User: What is the starting design, and how does it sit on its target?

Advisor: It is a 71-residue minibinder against a thioredoxin-like [2Fe-2S] ferredoxin from the Bacteroidota/Chlorobiota group.

Target: MSKKYELPSQVVCMCMGSKCRKYNKDYYKDLKDALKKSHLHHQVEILKTDCTGRCKFAPVVCFQPQNRWLIDFSEKEWQKNIQDLFEIKL

Starting design: QNYFKPSPGEAAKRRKAFKKFIKRMKKRKIKIYEEIKKEQGGKLSKKEIEEIIKTFVEERIEEWEEKLKQL

Folding the sequences together gives this model.
């Protein structure tokens, strides 16, 4: 009841440019499903963005309001950051 | 935490997505007001509903608008 009157307090910006999407497409789906299963999907908003396809930095994700960036990260780094920030398992 | 700076083009795209997100939150504010009025209208005055919206919704939108200036 009270949660439906709240707006998201957290944002995950996920780059979906051609090089980033190769990794972030699955990461996005995993995060979206995990947030819904944990009832956090009203508190955490995922924003998909385009990028220029800069391969040295792909994949790229940013967490707000913390201003935490993940670049050129592994699936283990992804999972660890999600577990640390949102206390959910992917 | 790191100090990665996106390119100007990447920054512009993030700002655009964030503006759309804020626009969606403003639309959701209207829906939340209508839902509170429907569910609580017999218990709460219009002024009391507006105070709930200010506390839980408008302040959050203002926080994200301020964050947008930093993106």
């Amino acid at each position: 009841m009270s949660k439906k009157y709240e707006l998201p307090s957290q944002v995950v910006c996920m780059c979906m440019g051609s090089k980033c999407r190769k990794y972030n497409k699955d990461y996005y789906k995993d995060l979206k499903d995990a947030l819904k299963k944990s009832h956090l999907h009203h508190q955490v908003e995922i924003l998909k963005t385009d990028c220029t396809g800069r391969c040295k930095f792909a994949p790229v994700v940013c967490f707000q309001p913390q201003n935490r960036w993940l670049i050129d990260f592994s699936e283990k780094e992804w999972q660890k950051n999600i577990q640390d920030l949102f206390e959910i398992k992917l | 935490q790191n100090y990665f700076k996106p390119s100007p083009g990447e920054a512009a795209k993030r700002r655009k997505a964030f503006k759309k997100f804020i626009k969606r939150m403003k639309k959701r504010k209207i829906k939340i007001y209508e839902e509170i009025k429907k569910e609580q209208g017999g218990k709460l005055s219009k002024k009391e509903i507006e105070e709930i919206i200010k506390t839980f919704v408008e302040e959050r939108i203002e926080e994200w608008e301020e964050k947008l200036k930093q993106l």

All structures and outcomes here are computed, with no experimental check.

The binder has a leading loop and two helices. Phe4 and Pro6 in the loop rest on target Trp69. On the first helix, Phe18 and Phe21 cover target strand residues Val11 and Leu47, while Arg24 pairs with target Glu45. Both helices surround target Leu7, and Arg60 and Trp64 on the second hydrogen-bond to the target backbone there. Each variant mutates the binder and is compared with the parent, the best design so far.

User: What happens with Phe4 to Ala, Ile36 to Ala, Val57 to Ala and Arg60 to Lys?

Advisor: The variant ranks worse. Ala4 keeps target Ile71 but loses Phe57 and Trp69. Ala36 and Ala57 still touch target Tyr5 and Leu7, respectively. Lys60 retains the charge, yet drops the hydrogen bonds to the backbone of target Leu7 and Pro8, perhaps because it lacks arginine's broad array of donors.

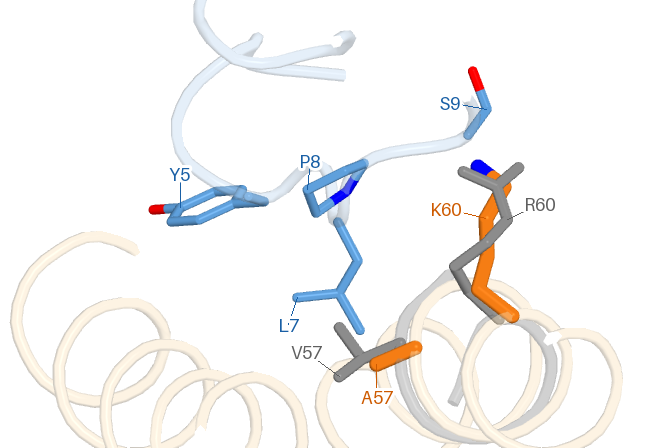
Arg60 to Lys and Val57 to Ala near target Tyr5, Leu7, Pro8 and Ser9, with old side chains gray, new ones orange and target residues blue. In every panel, a dashed line is a polar contact in that particular model; the discussion ignores those that don't recur across predictions.

User: And Glu10 to Gln with Lys67 to Phe?

Advisor: This is a predicted gain, and it becomes the parent. Binder Gln10 gives up a salt bridge to target Arg54, while Phe67 trades hydrogen bonds for packing against target Gln64 and Pro65. An aromatic face suits a proline ring, which may outweigh the lost polar contacts, though either mutation could be responsible.

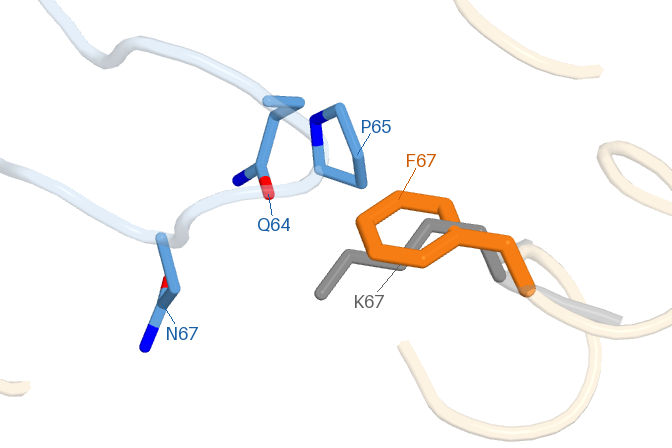
Lys67 to Phe beside target Gln64, Pro65 and Asn67.

User: What about Phe21 to His and Trp64 to Tyr?

Advisor: They rank far worse, with no reliable placement of the binder. Phe21 normally covers target Pro8, Val11, Glu45 and Leu47, and Trp64 spans target Ser9 to Val11 and Pro65. Smaller, more polar rings probably fill these sites poorly.

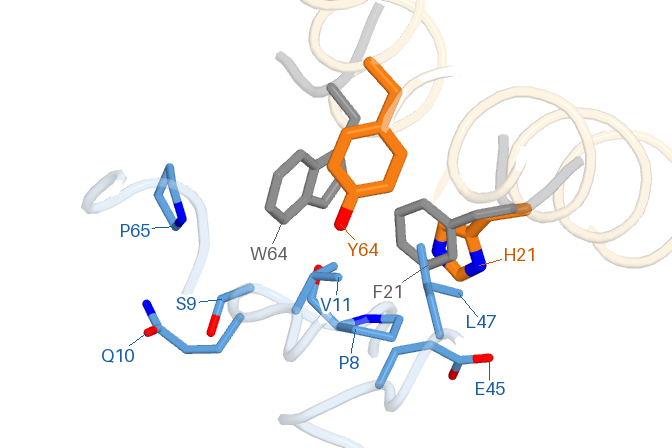
Trp64 to Tyr and Phe21 to His, overlaid on the parent's pose, near target Pro8, Val11, Leu47 and Pro65.

User: How do Met25 to Ser and Phe67 to Met fare?

Advisor: A large loss is predicted, and the binding mode becomes uncertain. Serine offers little to replace Met25 against the hydrophobic target Leu7, and methionine lacks the flat face that Phe67 presents to target Pro65. Either could matter.

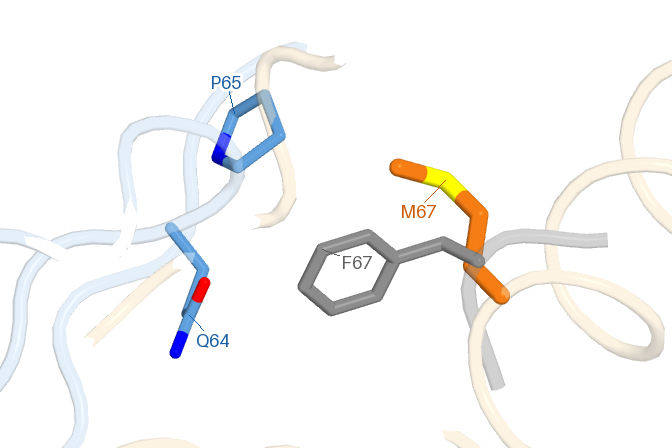
Phe67 to Met, overlaid on the parent's pose, by target Gln64 and Pro65.

User: Suppose Arg24 goes to Tyr and Arg60 to Leu.

Advisor: That is expected to hurt badly, and no dependable complex emerges. Tyrosine cannot form Arg24's salt bridge with target Glu45, and a leucine side chain cannot donate Arg60's hydrogen bonds to the target backbone.

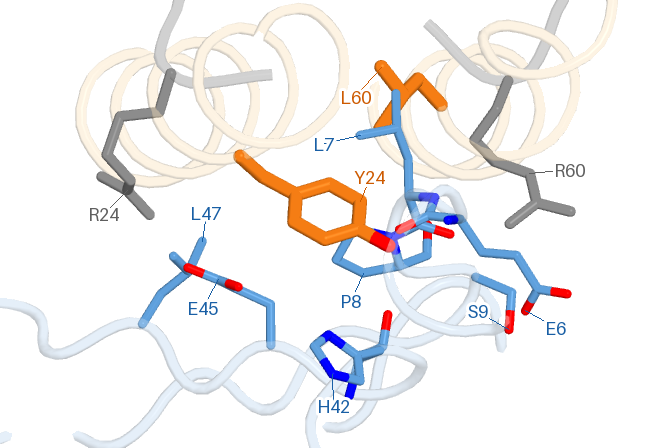
Arg60 to Leu and Arg24 to Tyr, overlaid on the parent's pose, near target Leu7, Pro8 and Glu45.

User: What of Phe4 to Tyr, Pro6 to Ile, Glu39 to Ser and Phe56 to Tyr?

Advisor: This variant ranks far worse. Tyr4 loses its hold on target Phe57, Trp69 and Ile71, and Ser39 gives up the salt bridge to target Lys4 and the hydrogen bond to Tyr5. Ile6 adds contact with target Ile71, and Tyr56 with target Glu6, but these apparently do not compensate.

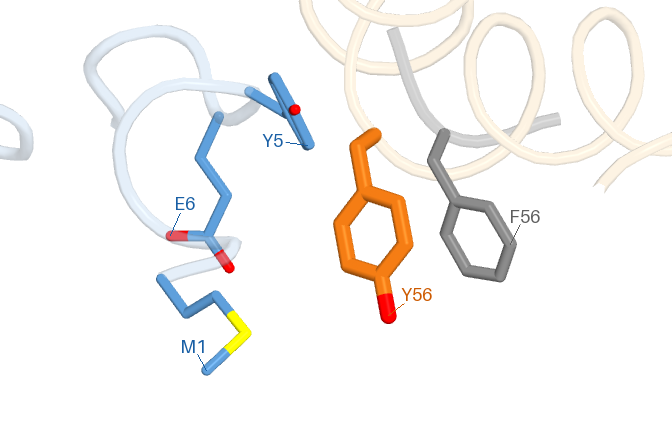
Phe56 to Tyr beside target Met1, Tyr5 and Glu6.

User: And Gln10 to Arg, Phe21 to Tyr, Arg24 to Met and Glu35 to Lys?

Advisor: The predicted loss is large, with the pose unresolved. Binder Gln10 and Glu35 only graze the target, so suspicion falls on the others: Tyr21 brings a hydroxyl to a mostly hydrophobic patch, and Met24 has no charge for target Glu45.

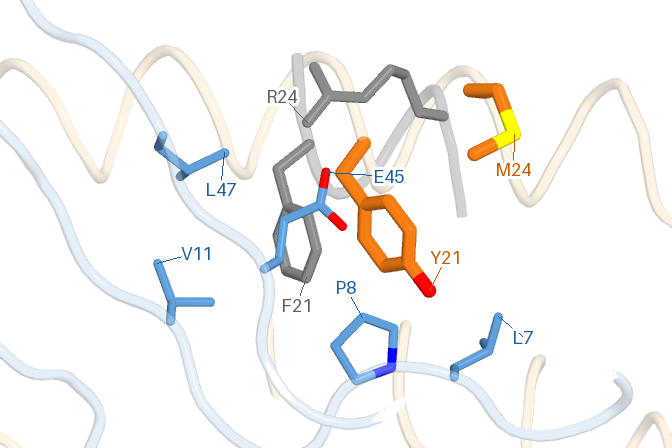
Phe21 to Tyr and Arg24 to Met, overlaid on the parent's pose, near target Val11, Glu45 and Leu47.

User: How about Phe18 to Met, Glu35 to Met, Arg60 to Leu and Phe67 to Ile?

Advisor: Together they rank far worse and leave the binder's position in doubt. The rings of Phe18, over target Val11, Cys13 and Leu47, and Phe67, over target Pro65, both disappear. Leu60 again removes the hydrogen bonds to the target backbone, a plausible but unisolated cause.

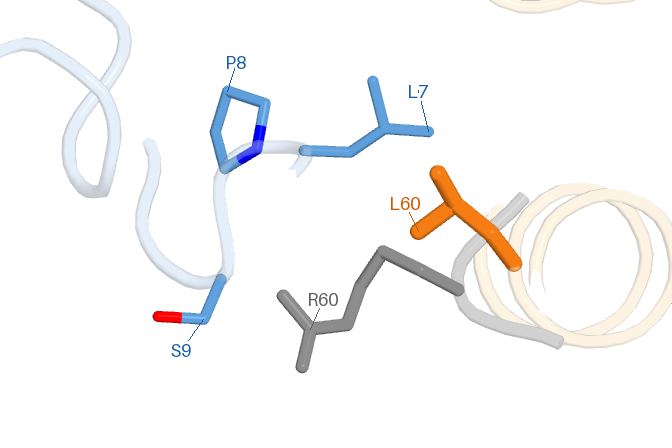
Arg60 to Leu, overlaid on the parent's pose, by target Leu7, Pro8 and Ser9.

User: What do Gln1 to Tyr and Lys13 to Thr do?

Advisor: The ranking is about level, and the parent stays. Tyr1 leaves target Leu70 and just brushes Trp69. Thr13 keeps target Asp50 and exchanges Thr52 for Thr49, suggesting that this polar edge does not require a positive charge.

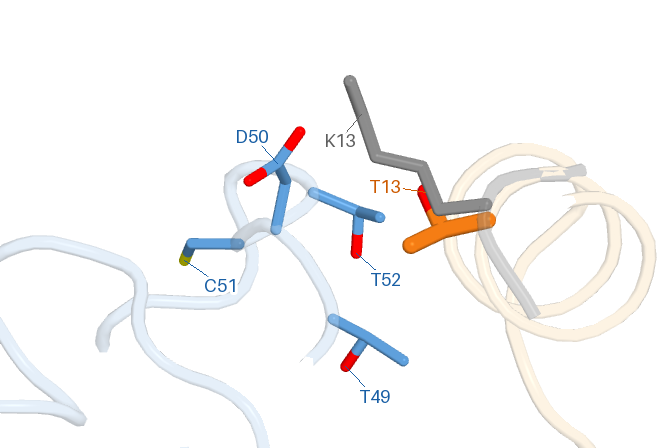
Lys13 to Thr near target Thr49, Asp50, Cys51 and Thr52.

User: And Arg28 to Tyr with Arg60 to Tyr?

Advisor: These are expected to hurt greatly, leaving no trustworthy pose. In the parent, Arg28 touches target Leu7 and pairs with Glu45. Tyrosine is neutral, and its hydroxyl seems a poor substitute for Arg60's grip on the target backbone.

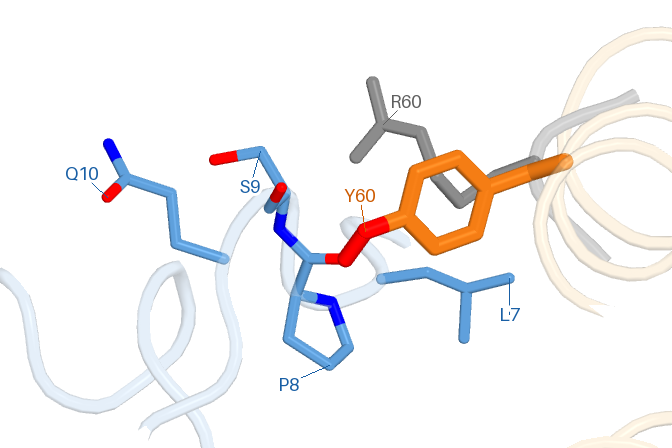
Arg60 to Tyr beside target Leu7, Pro8, Ser9 and Gln10.

User: What comes of Gln1 to His and Phe18 to Ile?

Advisor: The variant ranks better and is the new parent. His1 makes no lasting contact, and Ile18 keeps target Gln64 while losing Val11, Cys13 and Leu47. Binder Gln10 now reaches target Trp69, and Arg14 reaches target Cys62 and Gln64, although Phe4 and Arg60 shed some contacts. The smaller side chain may let the helix settle differently, but the contacts do not clearly explain the gain.

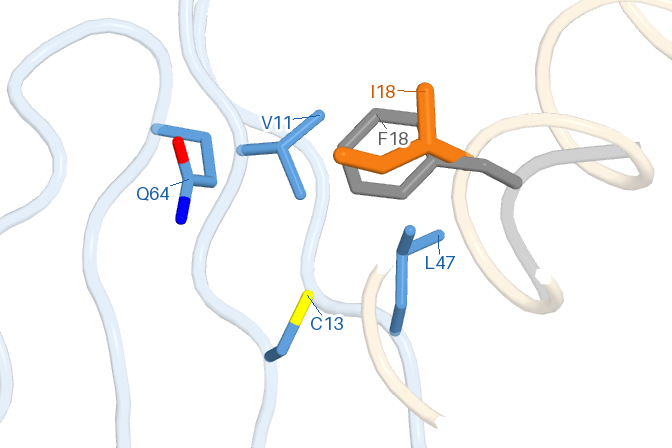
Phe18 to Ile near target Val11, Cys13, Leu47 and Gln64.

User: How does Pro6 to Tyr with Trp64 to Val do?

Advisor: It is a large predicted loss, without a settled complex. Valine can neither span Trp64's broad site nor reproduce its hydrogen bond to the backbone of target Pro8. Replacing Pro6 may also loosen the loop over target Trp69.

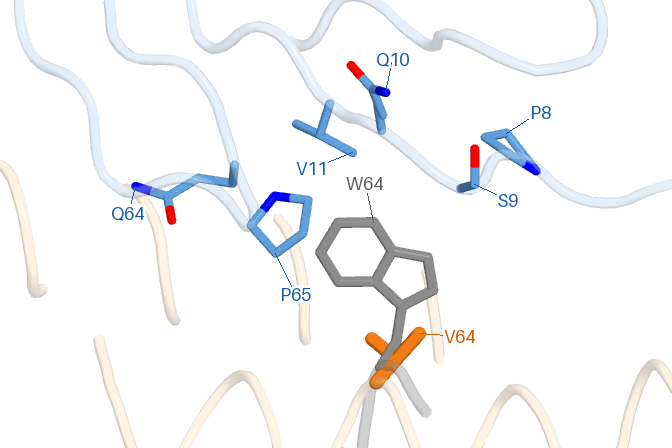
Trp64 to Val, overlaid on the parent's pose, near target Pro8 through Val11, Gln64 and Pro65.

User: What about Phe4 to Pro and Lys13 to Phe?

Advisor: The pair ranks far worse. Proline has no backbone NH, and position 4 loses its backbone hydrogen bond with target Trp69 and its contact with Ile71, bonding to target Asn67 instead. Phe13 leaves target Asp50, Cys51 and Thr52 for Cys13, Thr49 and Trp69. These new contacts may reflect a less favorable seating.

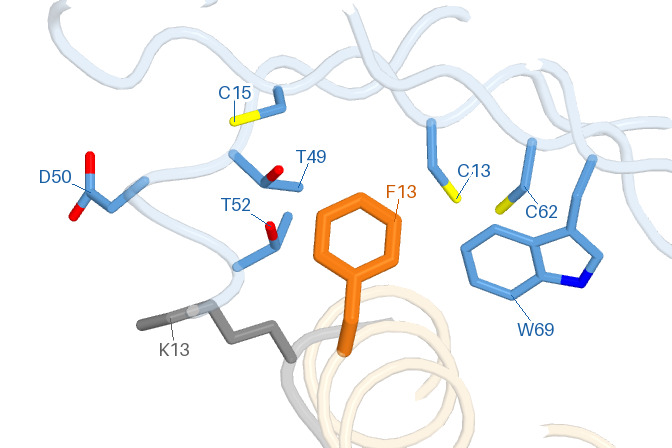
Lys13 to Phe among target Cys13, Thr49, Asp50, Thr52 and Trp69.

User: And Asn2 to Val with Phe21 to Ile?

Advisor: A large loss is predicted, and the binder cannot be placed reliably. Asn2 has no stable contact in the parent, which points toward position 21. Isoleucine is hydrophobic, but probably cannot reach from target Pro8 to Leu47 as the ring does.

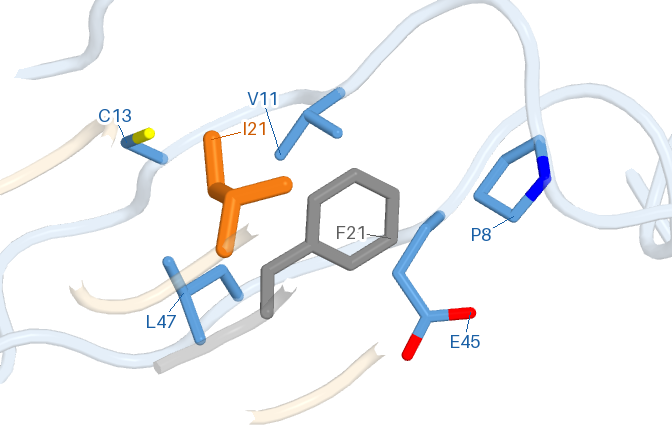
Phe21 to Ile near target Pro8, Val11, Glu45 and Leu47.

User: What happens with Pro6 to Met and Arg24 to Gln?

Advisor: They are expected to hurt severely, and the pose is uncertain. Glutamine is polar but cannot form the salt bridge to target Glu45, while flexible methionine replaces the rigid proline against target Trp69.

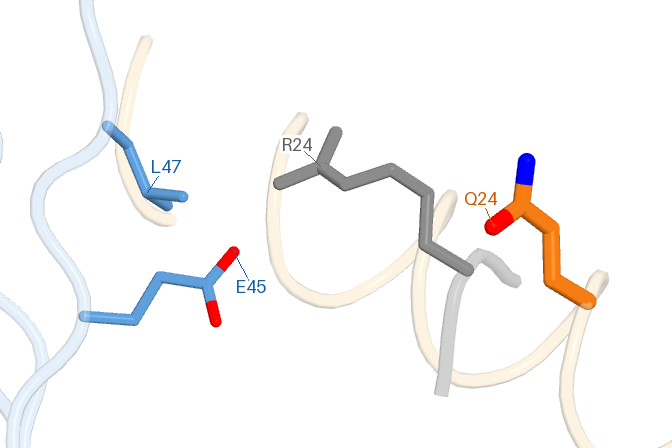
Arg24 to Gln, overlaid on the parent's pose, by target Glu45 and Leu47.

User: How about Phe4 to Tyr, Ala11 to Val, Phe21 to Tyr and Trp64 to Leu?

Advisor: This ranks far worse, with no convincing arrangement. Val11 adds bulk where the binder skims target Trp69, and the other mutations alter aromatic residues at the interface. Leu64 loses the ring and its donor to target Pro8, so the added hydroxyls cannot be blamed alone.

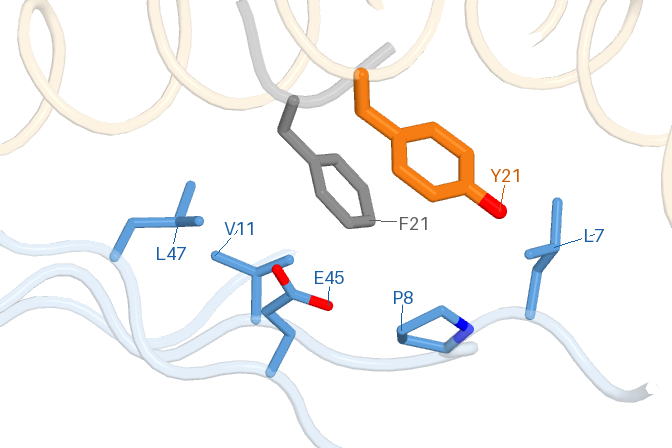
Phe21 to Tyr, overlaid on the parent's pose, near target Pro8, Val11, Glu45 and Leu47.

User: And Asn2 to Asp, Ile18 to Ser, Ile36 to Met and Phe56 to Trp?

Advisor: The predicted loss is large, and no clear pose remains. The parent's Ile18 touches target Gln64, Ile36 touches target Tyr5, and Phe56 lies against target Met1 and Glu6. Serine may weaken the helix and tryptophan may crowd its site, but the contacts single out no cause.

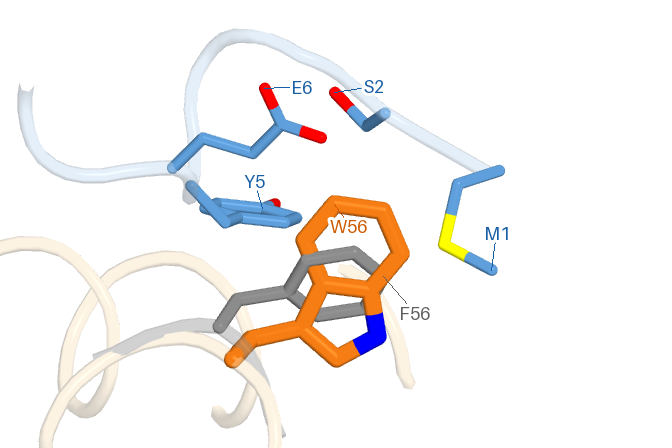
Phe56 to Trp, overlaid on the parent's pose, near target Met1, Ser2, Tyr5 and Glu6.

User: What of His1 to Gln, Arg14 to Leu, Val57 to Thr and Glu63 to Asn?

Advisor: This is a predicted gain and replaces the parent. Leu14 gives up a hydrogen bond to target Asn67 and contact with Cys62, nestling against Cys13, Gln64 and Trp69, a largely nonpolar pocket that plausibly suits leucine. Thr57 still touches target Leu7, and positions 1 and 63 make no sustained contact. Binder Phe4 regains target Trp69, while Ile18 loses target Gln64. No mutation can take sole credit.

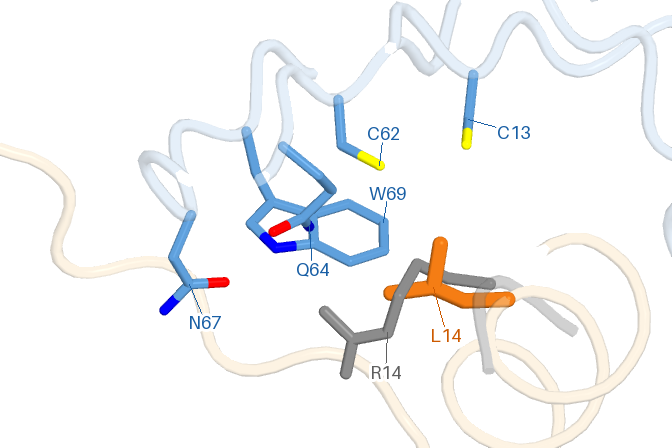
Arg14 to Leu among target Cys13, Cys62, Gln64, Asn67 and Trp69.

User: Which design is best overall?

Advisor: That latest variant, which ranks far better than the start and has a confidently predicted interface. It carries Glu10 to Gln, Arg14 to Leu, Phe18 to Ile, Val57 to Thr, Glu63 to Asn and Lys67 to Phe.

Final design: QNYFKPSPGQAAKLRKAIKKFIKRMKKRKIKIYEEIKKEQGGKLSKKEIEEIIKTFTEERIENWEEFLKQL

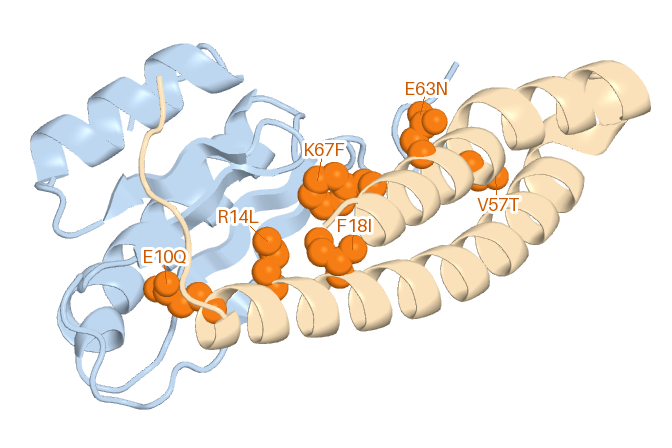
The whole final complex, with the target pale blue, the binder pale orange and side chains that differ from the start as orange spheres.

User: So what does this target want from a binder?

Advisor: Mutations always come in groups here, so each position's role is inferred. The predictions favor aromatic anchors: Phe21 over target Val11 and Leu47, Trp64 along target Pro8 to Val11, and Phe67 against target Pro65. Binder Phe4, Pro6 and Leu14 supply nonpolar cover around target Trp69, while Met25, Ile32, Ile36 and Ile61 enclose target Tyr5 and Leu7.

They also favor well-placed polar partners: Arg24 and Arg28 for target Glu45, Glu39 for target Lys4 and Tyr5, and Arg60 for target Glu6 and the Leu7 backbone. Binder positions 1, 13 and 18 accept some substitutions, though not necessarily any. The changes predicted to be worth avoiding are removing those arginines, replacing Pro6, and altering the aromatic anchors, even to close relatives such as tyrosine.